# Editing a nanobody against cytochrome c oxidase subunit 5A

How does a binder cover a surface where oily side chains sit right beside charged ones? Burying hydrocarbon is generally favorable, but burying a carboxylate strips away water that something must replace. This site on mitochondrial cytochrome c oxidase subunit 5A from Caenorhabditis elegans poses that problem, with aromatic, aliphatic and charged residues mixed across helices and loops.

The target: GHGDDIMEKWPADKFDNHFINYLNRPEIDGWEVRKALSELHDYDVIPDPKVVEAALRACRRVNDFALAVRFLEAIKIKCGAQKNRDTVYAYIVKQVEPVLKELGIDTPEQLGYGEPEFFVPEPEYWWEKKWYKDYGYDKHPNIQI

The starting binder, a 118-residue nanobody: ELQLVESGGGLVQAGGSLTVSCAASGFAIFIYNMGWSRQAPGKERELVAYISFSGKIKYEDTVKGRFTISRDNAKNTLYLQMNSLKPEDTAMYYCARMVGPTLANAYWGQGTQVTVSG

Predicted structure:
């Protein structure tokens, strides 16, 4: 095979388990949580609900509620067009709803972020800027002209 | 409980058409990048067609214009419509759940055989 060999067989959950195992460490700190979510976001995927659950629990463990909400918002933005948000994002939120209730985490919708802006001209966080452009937004930033 | 089951393979004459299907269970295909790969005898497995969660589609150059990837989210099923088949298309065809536009870290099923005679 090659260094990034596309023909290698992997267990069905190897990608997901990588992040789940990392995020579930009881000693994880806030920097490590943010790093893991950054790496996860760099892939052209929507995280599996089990990965999302691990991320939410890690955010709670490090007492970073804002990061949990931003993570959900980032997933919503990554879904792109409204059709995908109504299906893909809604599915993710529904699957992790029991975890959200257990942890006392409000969704972006419950906090009044119902429709994220498609472009954030100067996001403070890598995930908003980088993948916002990578995942199919057709609109220019509001200041393009 | 994660499972990909390919079906629809068979023997077909050169120039003919065939549709292969992949029924997925244990996960929702619409939140994943999906693809079809193939492996001919004595050759390495190659990505044939790719569809992202957002609907972006890519094809291997030798199948462009002949093969069409699609999905039915309600049935949780991925399809590959193969037209104008050539003997060179003879291979085991695998459905793949992918991370990116390559097969790195992909999960795939057991495959379905497509044999093109002539």
């Amino acid at each position: 095979g090659h260094g990034d060999d596309i023909m290698e067989k992997w267990p069905a959950d190897k990608f997901d388990n990588h992040f789940i195992n990392y995020l579930n460490r009881p000693e994880i700190d806030g920097w490590e949580v943010r790093k893991a979510l950054s790496e996860l976001h760099d892939y052209d995927v929507i995280p599996d609900p089990k990965v999302v659950e691990a991320a939410l629990r890690a955010c709670r463990r490090v007492n970073d509620f804002a990061l949990a909400v931003r993570f959900l918002e980032a997933i919503k933005i990554k879904c792109g067009a409204q059709k995908n948000r109504d299906t893909v994002y809604a599915y993710i939120v529904k699957q992790v709803e029991p975890v959200l209730k257990e942890l006392g985490i409000d969704t972006p919708e419950q906090l009044g972020y119902g429709e994220p802006e498609f472009f954030v001209p100067e996001p403070e966080y890598w995930w908003e800027k980088k993948w916002y452009k990578d995942y199919g937004y057709d609109k220019h930033p509001n200041i393009q002209i | 409980e994660l499972q990909l089951v390919e079906s629809g393979g068979g023997l077909v004459q050169a120039g003919g058409s065939l549709t292969v299907s992949c029924a997925a269970s244990g996960f929702a295909i619409f939140i994943y990048n999906m693809g079809w790969s193939r492996q001919a005898p004595g050759k390495e497995r190659e990505l044939v067609a790719y569809i992202s969660f957002s609907g972006k589609i890519k094809y291997e150059d030798t199948v462009k214009g002949r093969f069409t990837i699609s999905r039915d989210n309600a049935k949780n099923t991925l399809y590959l419509q193969m037209n104008s088949l050539k003997p060179e298309d003879t291979a085991m065809y695998y459905c793949a759940r992918m991370v990116g536009p390559t097969l790195a870290n992909a999960y795939w099923g057991q495959g379905t055989q497509v044999t093109v005679s002539g």

Every structure and binding effect here, however plausible, is computed rather than measured. Each variant is compared with its parent, the best design so far. Residues are numbered sequentially along each chain, not by an antibody scheme, and CDR1 to CDR3 are the nanobody's binding loops.

## Phe30Leu

Predicted binding after Phe30Leu is about the same. In CDR1, the binder's Phe30 rests against target Thr87, Val88 and Tyr91, and the smaller leucine keeps only the last two. The binder shifts and picks up other contacts, including a salt bridge to target Asp5, which may compensate. The parent stays.

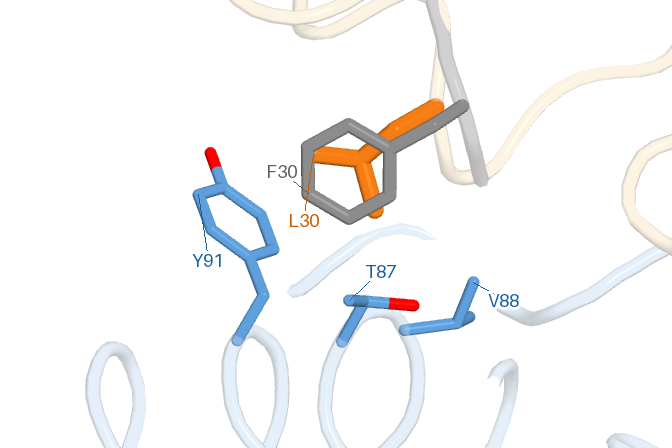
Phe30Leu beside target Thr87, Val88 and Tyr91, with the old side chain gray, the new one orange and target residues blue. Only one of the repeated predictions is pictured each time, with dashes for its possible hydrogen bonds; a bond that most other predictions lack is treated as absent in the text.

## Phe30Ile, Val99Leu and Ala104Glu

With Phe30Ile, Val99Leu and Ala104Glu in place, modelled binding probably falls. In the parent's CDR3, Val99 nestles against target Phe15, Tyr43 and Val45, while Ala104 grazes target Trp10. The variant has no reliable placement, so neither the reshaped hydrophobic residues nor the new charge can be singled out. The edits are dropped.

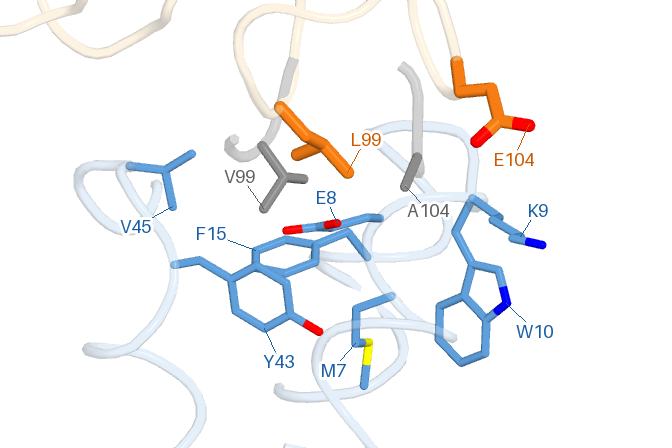
Val99Leu and Ala104Glu, with target residues including Trp10, Phe15, Tyr43 and Val45.

## Ile31Phe

The Ile31Phe variant is predicted to perform worse than the parent. The binder's Ile31, in CDR1, lies against target Val88 and Tyr91, and with phenylalanine there, no dependable pose emerges. Both residues are hydrophobic, which suggests that a broad, rigid ring is a poor shape for this spot. Isoleucine stays.

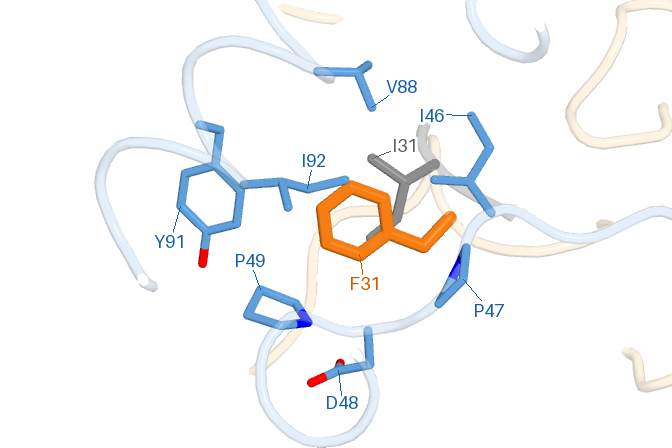
Ile31Phe among target residues including Ile46, Pro49, Val88, Tyr91 and Ile92.

## Thr102Ser

For the binder carrying Thr102Ser, computed association is on par with the parent. Neither residue at this CDR3 position holds a steady target contact, which may be why losing a methyl group matters little. The pose shifts, gaining contact with target Asn142 and giving up some hydrophobic packing. The edit is not kept.

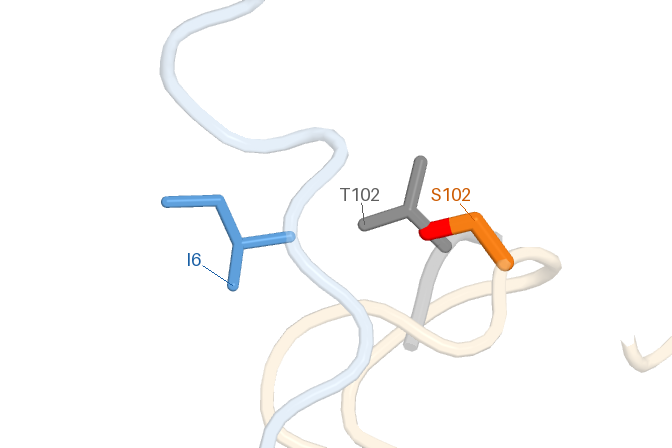
Thr102Ser near target Ile6.

## Phe30Leu, Thr102Asp and Asn105Tyr

Together, Phe30Leu, Thr102Asp and Asn105Tyr register a predicted affinity gain. The binder's Leu30 again keeps target Val88 and Tyr91 while losing Thr87. In CDR3, Asp102 has no steady partner, and Tyr105 only brushes target Trp10, where asparagine packs more fully. These contacts don't explain the gain. All three edits carry forward into the new parent.

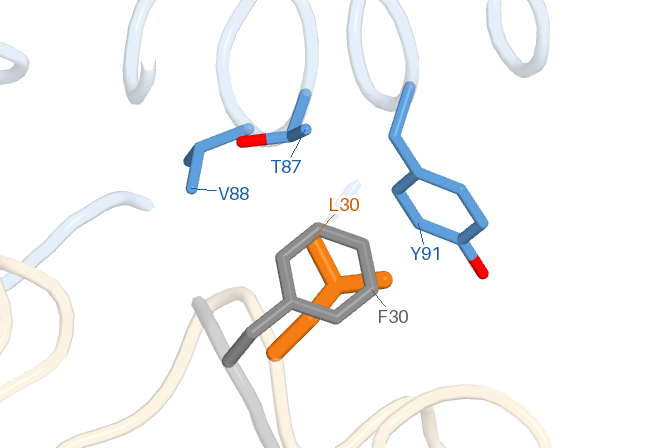
Phe30Leu with target Thr87, Val88 and Tyr91.

## Ala28Pro, Ile31Met and Arg97Ile

After Ala28Pro, Ile31Met and Arg97Ile, predicted binding is greatly improved. In CDR1, Ala28 touches only target Tyr91, whereas proline adds Thr87 and Val88. The binder's Met31 retains isoleucine's contacts with target Val88, Tyr91 and Ile92 and extends to Asp48 and Pro49. In CDR3, Ile97 gives up arginine's hydrogen bond to the backbone of target Ala12.

The pose shifts, and the binder gains hydrogen bonds from its Gly26 backbone to target Tyr91 and from its Ser52 and Ser54 to target Asp44. Broader packing and a loop stiffened by proline could both help, but no edit is isolated here. This variant becomes the parent.

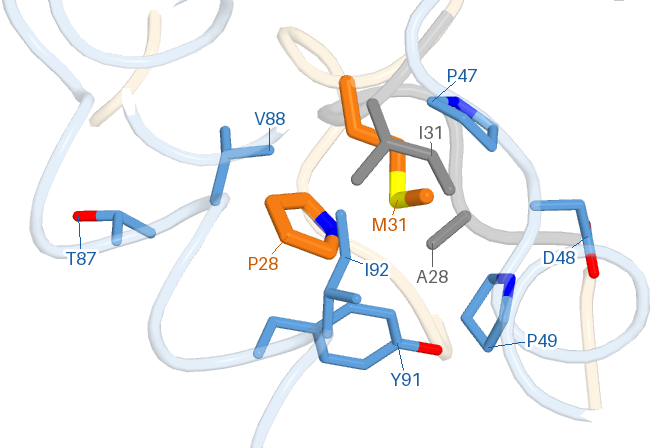
Ile31Met and Ala28Pro, with target residues including Asp48, Pro49, Thr87, Val88 and Tyr91.

## Met31Ile, Phe53Trp and Asp102Thr

With Met31Ile, Phe53Trp and Asp102Thr in place, modelled binding stays roughly level. In CDR2, Trp53 keeps phenylalanine's packing against target Asp44, Val45, Ile46 and Lys78, reaches Arg85 and Tyr135, and hydrogen-bonds to Asp44. The binder's Ile31 trades target Asp48 for Ile46, and its Thr102 bonds to the backbone of target Glu8.

Those additions may be offset elsewhere: both serine bonds to target Asp44 disappear, and binder Arg71 comes close to the likewise positive target Arg85. The parent stays.

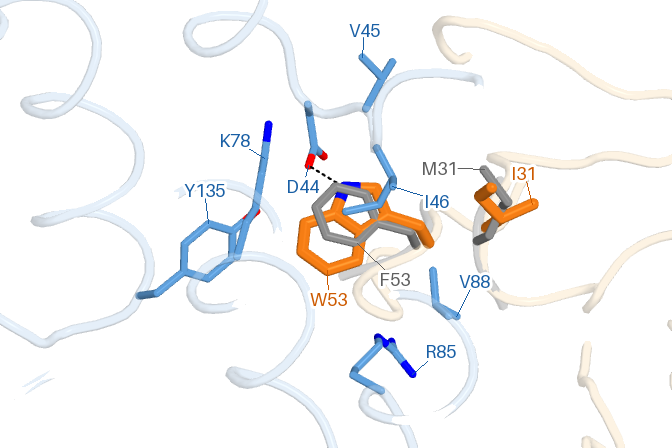
Phe53Trp and Met31Ile, with target residues including Asp44, Ile46, Arg85 and Tyr135.

## Gly26Ala, Ser52His and Phe53Leu

The variant with Gly26Ala, Ser52His and Phe53Leu is predicted to perform far worse than the parent. It alters two hydrogen-bonding positions, which face target Tyr91 and Asp44, and removes the ring covering target Val45 and Ile46. Any of these could matter, but without a trustworthy pose the cause remains open. None is kept.

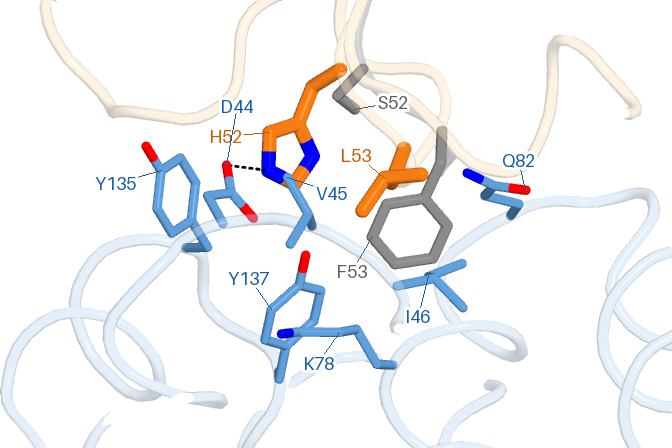
Phe53Leu and Ser52His near target Asp44, Val45, Ile46 and Lys78, with the parent overlaid on the variant's pose.

## Pro28Ser, Met31Ile and Ala104Asp

For the binder carrying Pro28Ser, Met31Ile and Ala104Asp, computed association is strongly disfavored relative to the parent. The parent's Pro28 meets the target helix around Val88, and its Ala104 rests on target Pro11. Polar replacements might spoil either contact, though the variant cannot be placed with confidence. The parent stands.

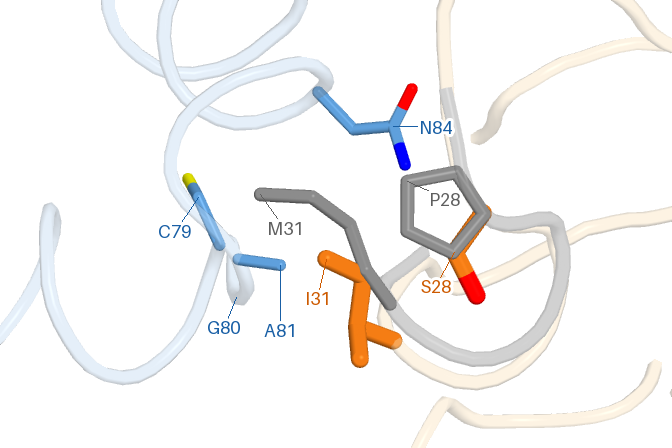
Met31Ile and Pro28Ser near target Cys79, Gly80, Ala81 and Asn84, with the parent overlaid on the variant's pose.

## Tyr105Asn

Tyr105Asn registers a slight predicted affinity gain. The CDR3 tyrosine only skims target Pro11 and Asp13, and the restored asparagine skims Pro11 alone. The serine bonds to target Asp44 are lost too, so the contacts offer no clear reason for the gain. The edit carries forward.

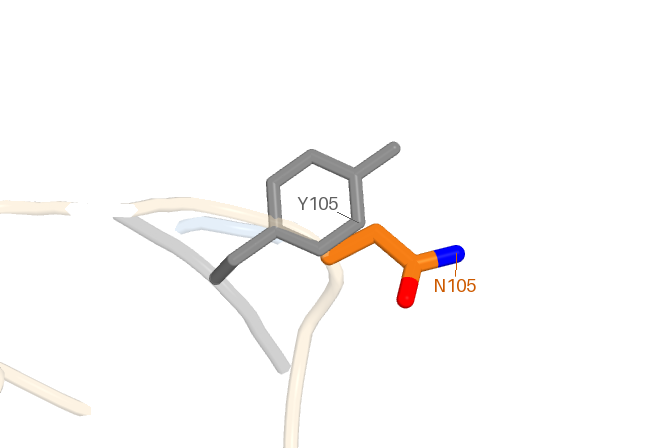
Tyr105Asn, with the parent overlaid on the variant's pose and no target residue near enough to draw.

## Pro28Ile, Tyr32Ile and Ile97Glu

Predicted binding after Pro28Ile, Tyr32Ile and Ile97Glu is essentially unchanged. The binder's Ile28 touches target Val88 and Tyr91, where this parent's proline touches only Tyr91, and its Glu97 packs more fully against target Ala12. Its Ile32 lacks tyrosine's hydroxyl and loses the hydrogen bond to target Asp48. Added packing may balance that loss. The edits are not kept.

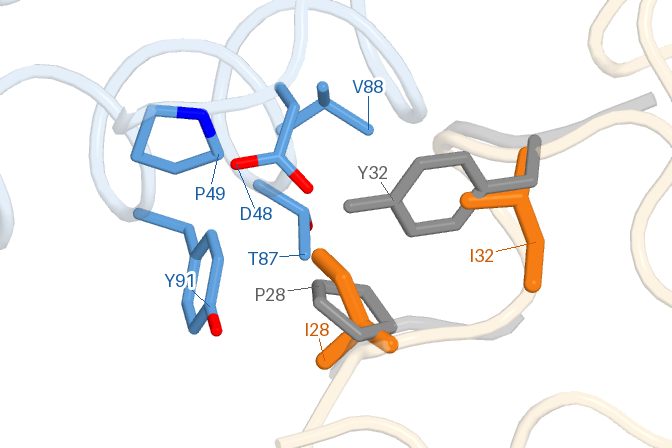
Pro28Ile and Tyr32Ile, with target residues including Asp48, Val88 and Tyr91.

## Ser52Tyr

With Ser52Tyr in place, modelled binding falls sharply. The small CDR2 serine lightly contacts target Asp44, and tyrosine packs against it. The binder shifts, losing its Gly26 bond to target Tyr91 and its CDR2 contacts with target Tyr135. The ring seems to need more room than the parent's pose allows. Serine stays.

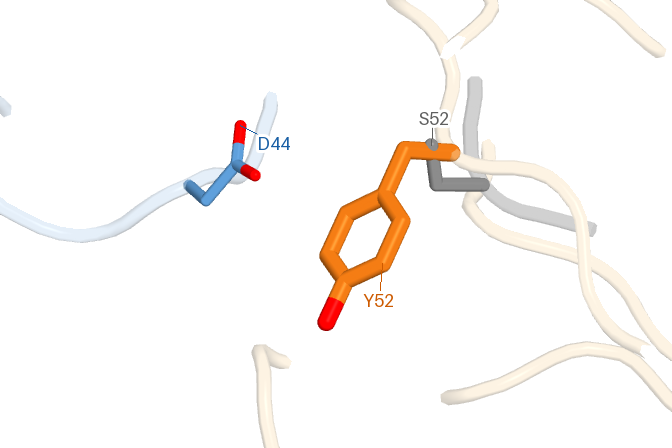
Ser52Tyr beside target Asp44.

## Lys56Leu

The Lys56Leu variant is expected to perform worse than the parent. In CDR2, Lys56 forms a salt bridge with target Asp44, while leucine hardly reaches that residue. Hydrocarbon cannot balance a carboxylate's charge, so the missing bridge is the likely cause. Lysine stays.

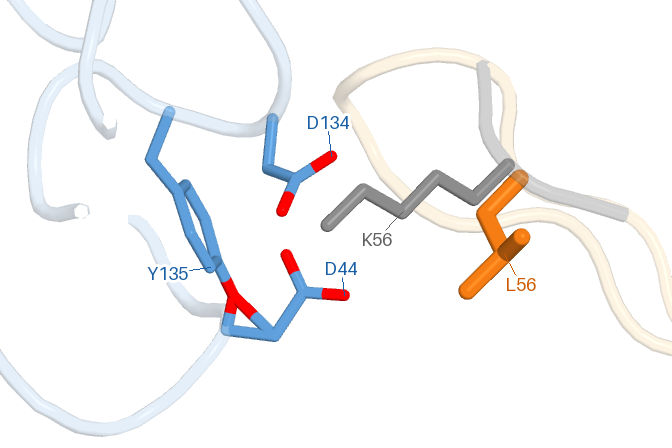
Lys56Leu with target Asp44, Asp134 and Tyr135.

## Met31Arg, Asn33Lys and Lys56Trp

For the binder carrying Met31Arg, Asn33Lys and Lys56Trp, predicted association is heavily disfavored, and no convincing pose emerges. Arginine puts charge at a mostly hydrophobic contact, lysine replaces a CDR1 asparagine that bonds to the backbone of target Asp44, and tryptophan cannot form the salt bridge. Each is a plausible cost, and all are dropped.

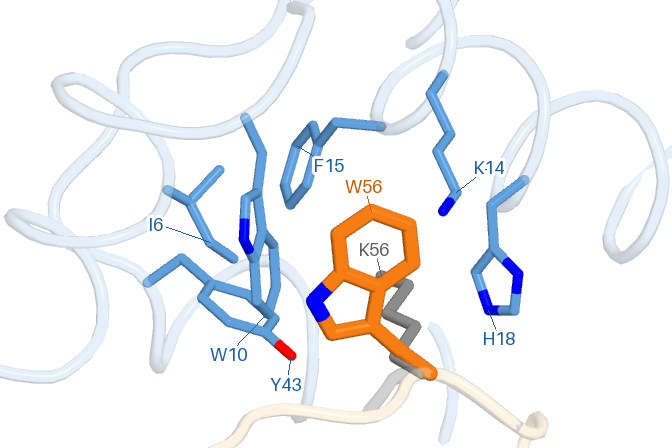
Lys56Trp near target Trp10, Phe15, His18 and Tyr43, with the parent overlaid on the variant's pose.

## Gly26Leu, Lys56Arg and Val99Tyr

Gly26Leu, Lys56Arg and Val99Tyr together register a large predicted affinity loss. The binder's Leu26 keeps the backbone bond to target Tyr91, and its Arg56 keeps the bridge to target Asp44. In CDR3, Tyr99 retains target Ala12 and Phe15, exchanging Glu8 for Trp10 and Val45. Meanwhile, binder Met31 loses target Pro49 and Ile92. Extra bulk may unseat CDR1, but no single edit can be blamed. The parent stays.

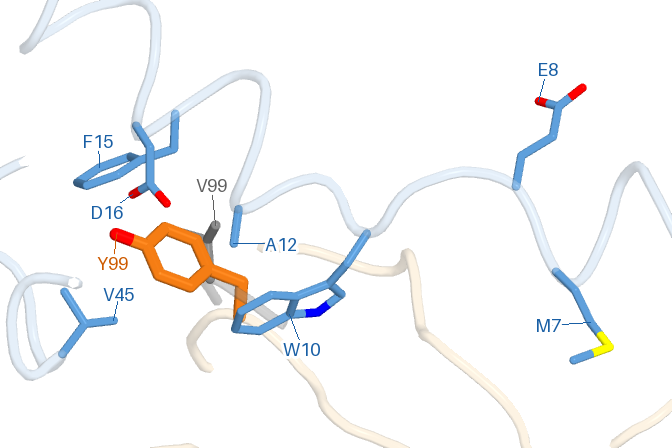
Val99Tyr among target residues including Trp10, Ala12, Phe15 and Val45.

## Met31Ile

Predicted binding after Met31Ile alone is about the same. Isoleucine keeps target Pro49, Val88, Tyr91 and Ile92, swapping Asp48 for Ile46. Either aliphatic side chain appears to suit this patch, which cautions against crediting methionine for the earlier large gain. The parent keeps methionine.

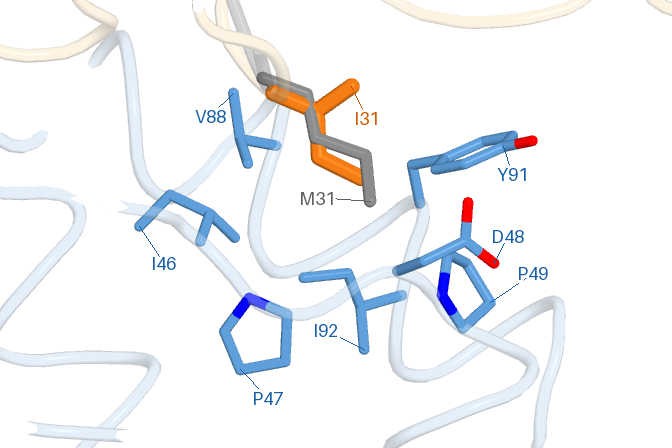
Met31Ile among target residues including Ile46, Asp48, Pro49, Val88 and Tyr91.

## What this target wants

The best design is the one produced by Tyr105Asn: ELQLVESGGGLVQAGGSLTVSCAASGFPILMYNMGWSRQAPGKERELVAYISFSGKIKYEDTVKGRFTISRDNAKNTLYLQMNSLKPEDTAMYYCAIMVGPDLANAYWGQGTQVTVSG

It differs from the start by Ala28Pro, Phe30Leu, Ile31Met, Arg97Ile and Thr102Asp. It is predicted to bind far better, with a confidently modelled interface.

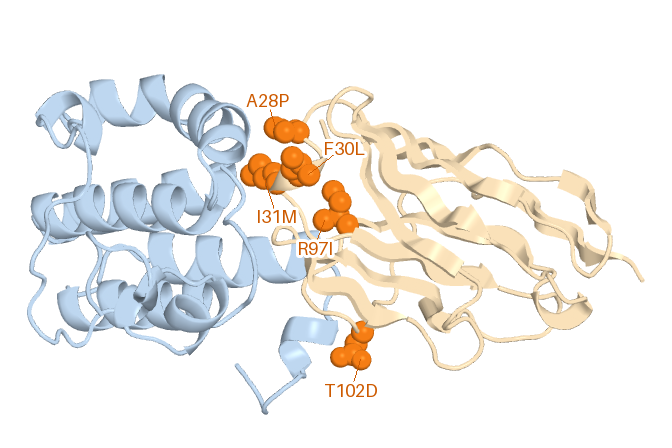
The final complex, with the target pale blue, the binder pale orange and side chains that differ from the start as orange spheres.

The predictions favor a CDR1 that covers the target's Val88, Tyr91 and Ile92 patch, with methionine or isoleucine at binder position 31 and a nonpolar residue such as proline at 28. Binder Gly26, Tyr32 and Asn33 supply hydrogen bonds, though the Tyr32 bond appears dispensable in at least one combination.

Around target Asp44, they favor a CDR2 with a small residue at 52, an aromatic ring at 53 and a positive charge at 56. In CDR3, compact Val99 covers target Ala12 and Phe15. The preferences at binder positions 28, 53 and 99 are less certain because they rest on combined edits.

The clearest things to avoid in the binder are phenylalanine at 31, a bulky ring at 52 and removing the charge at 56, each of which lowers predicted binding on its own.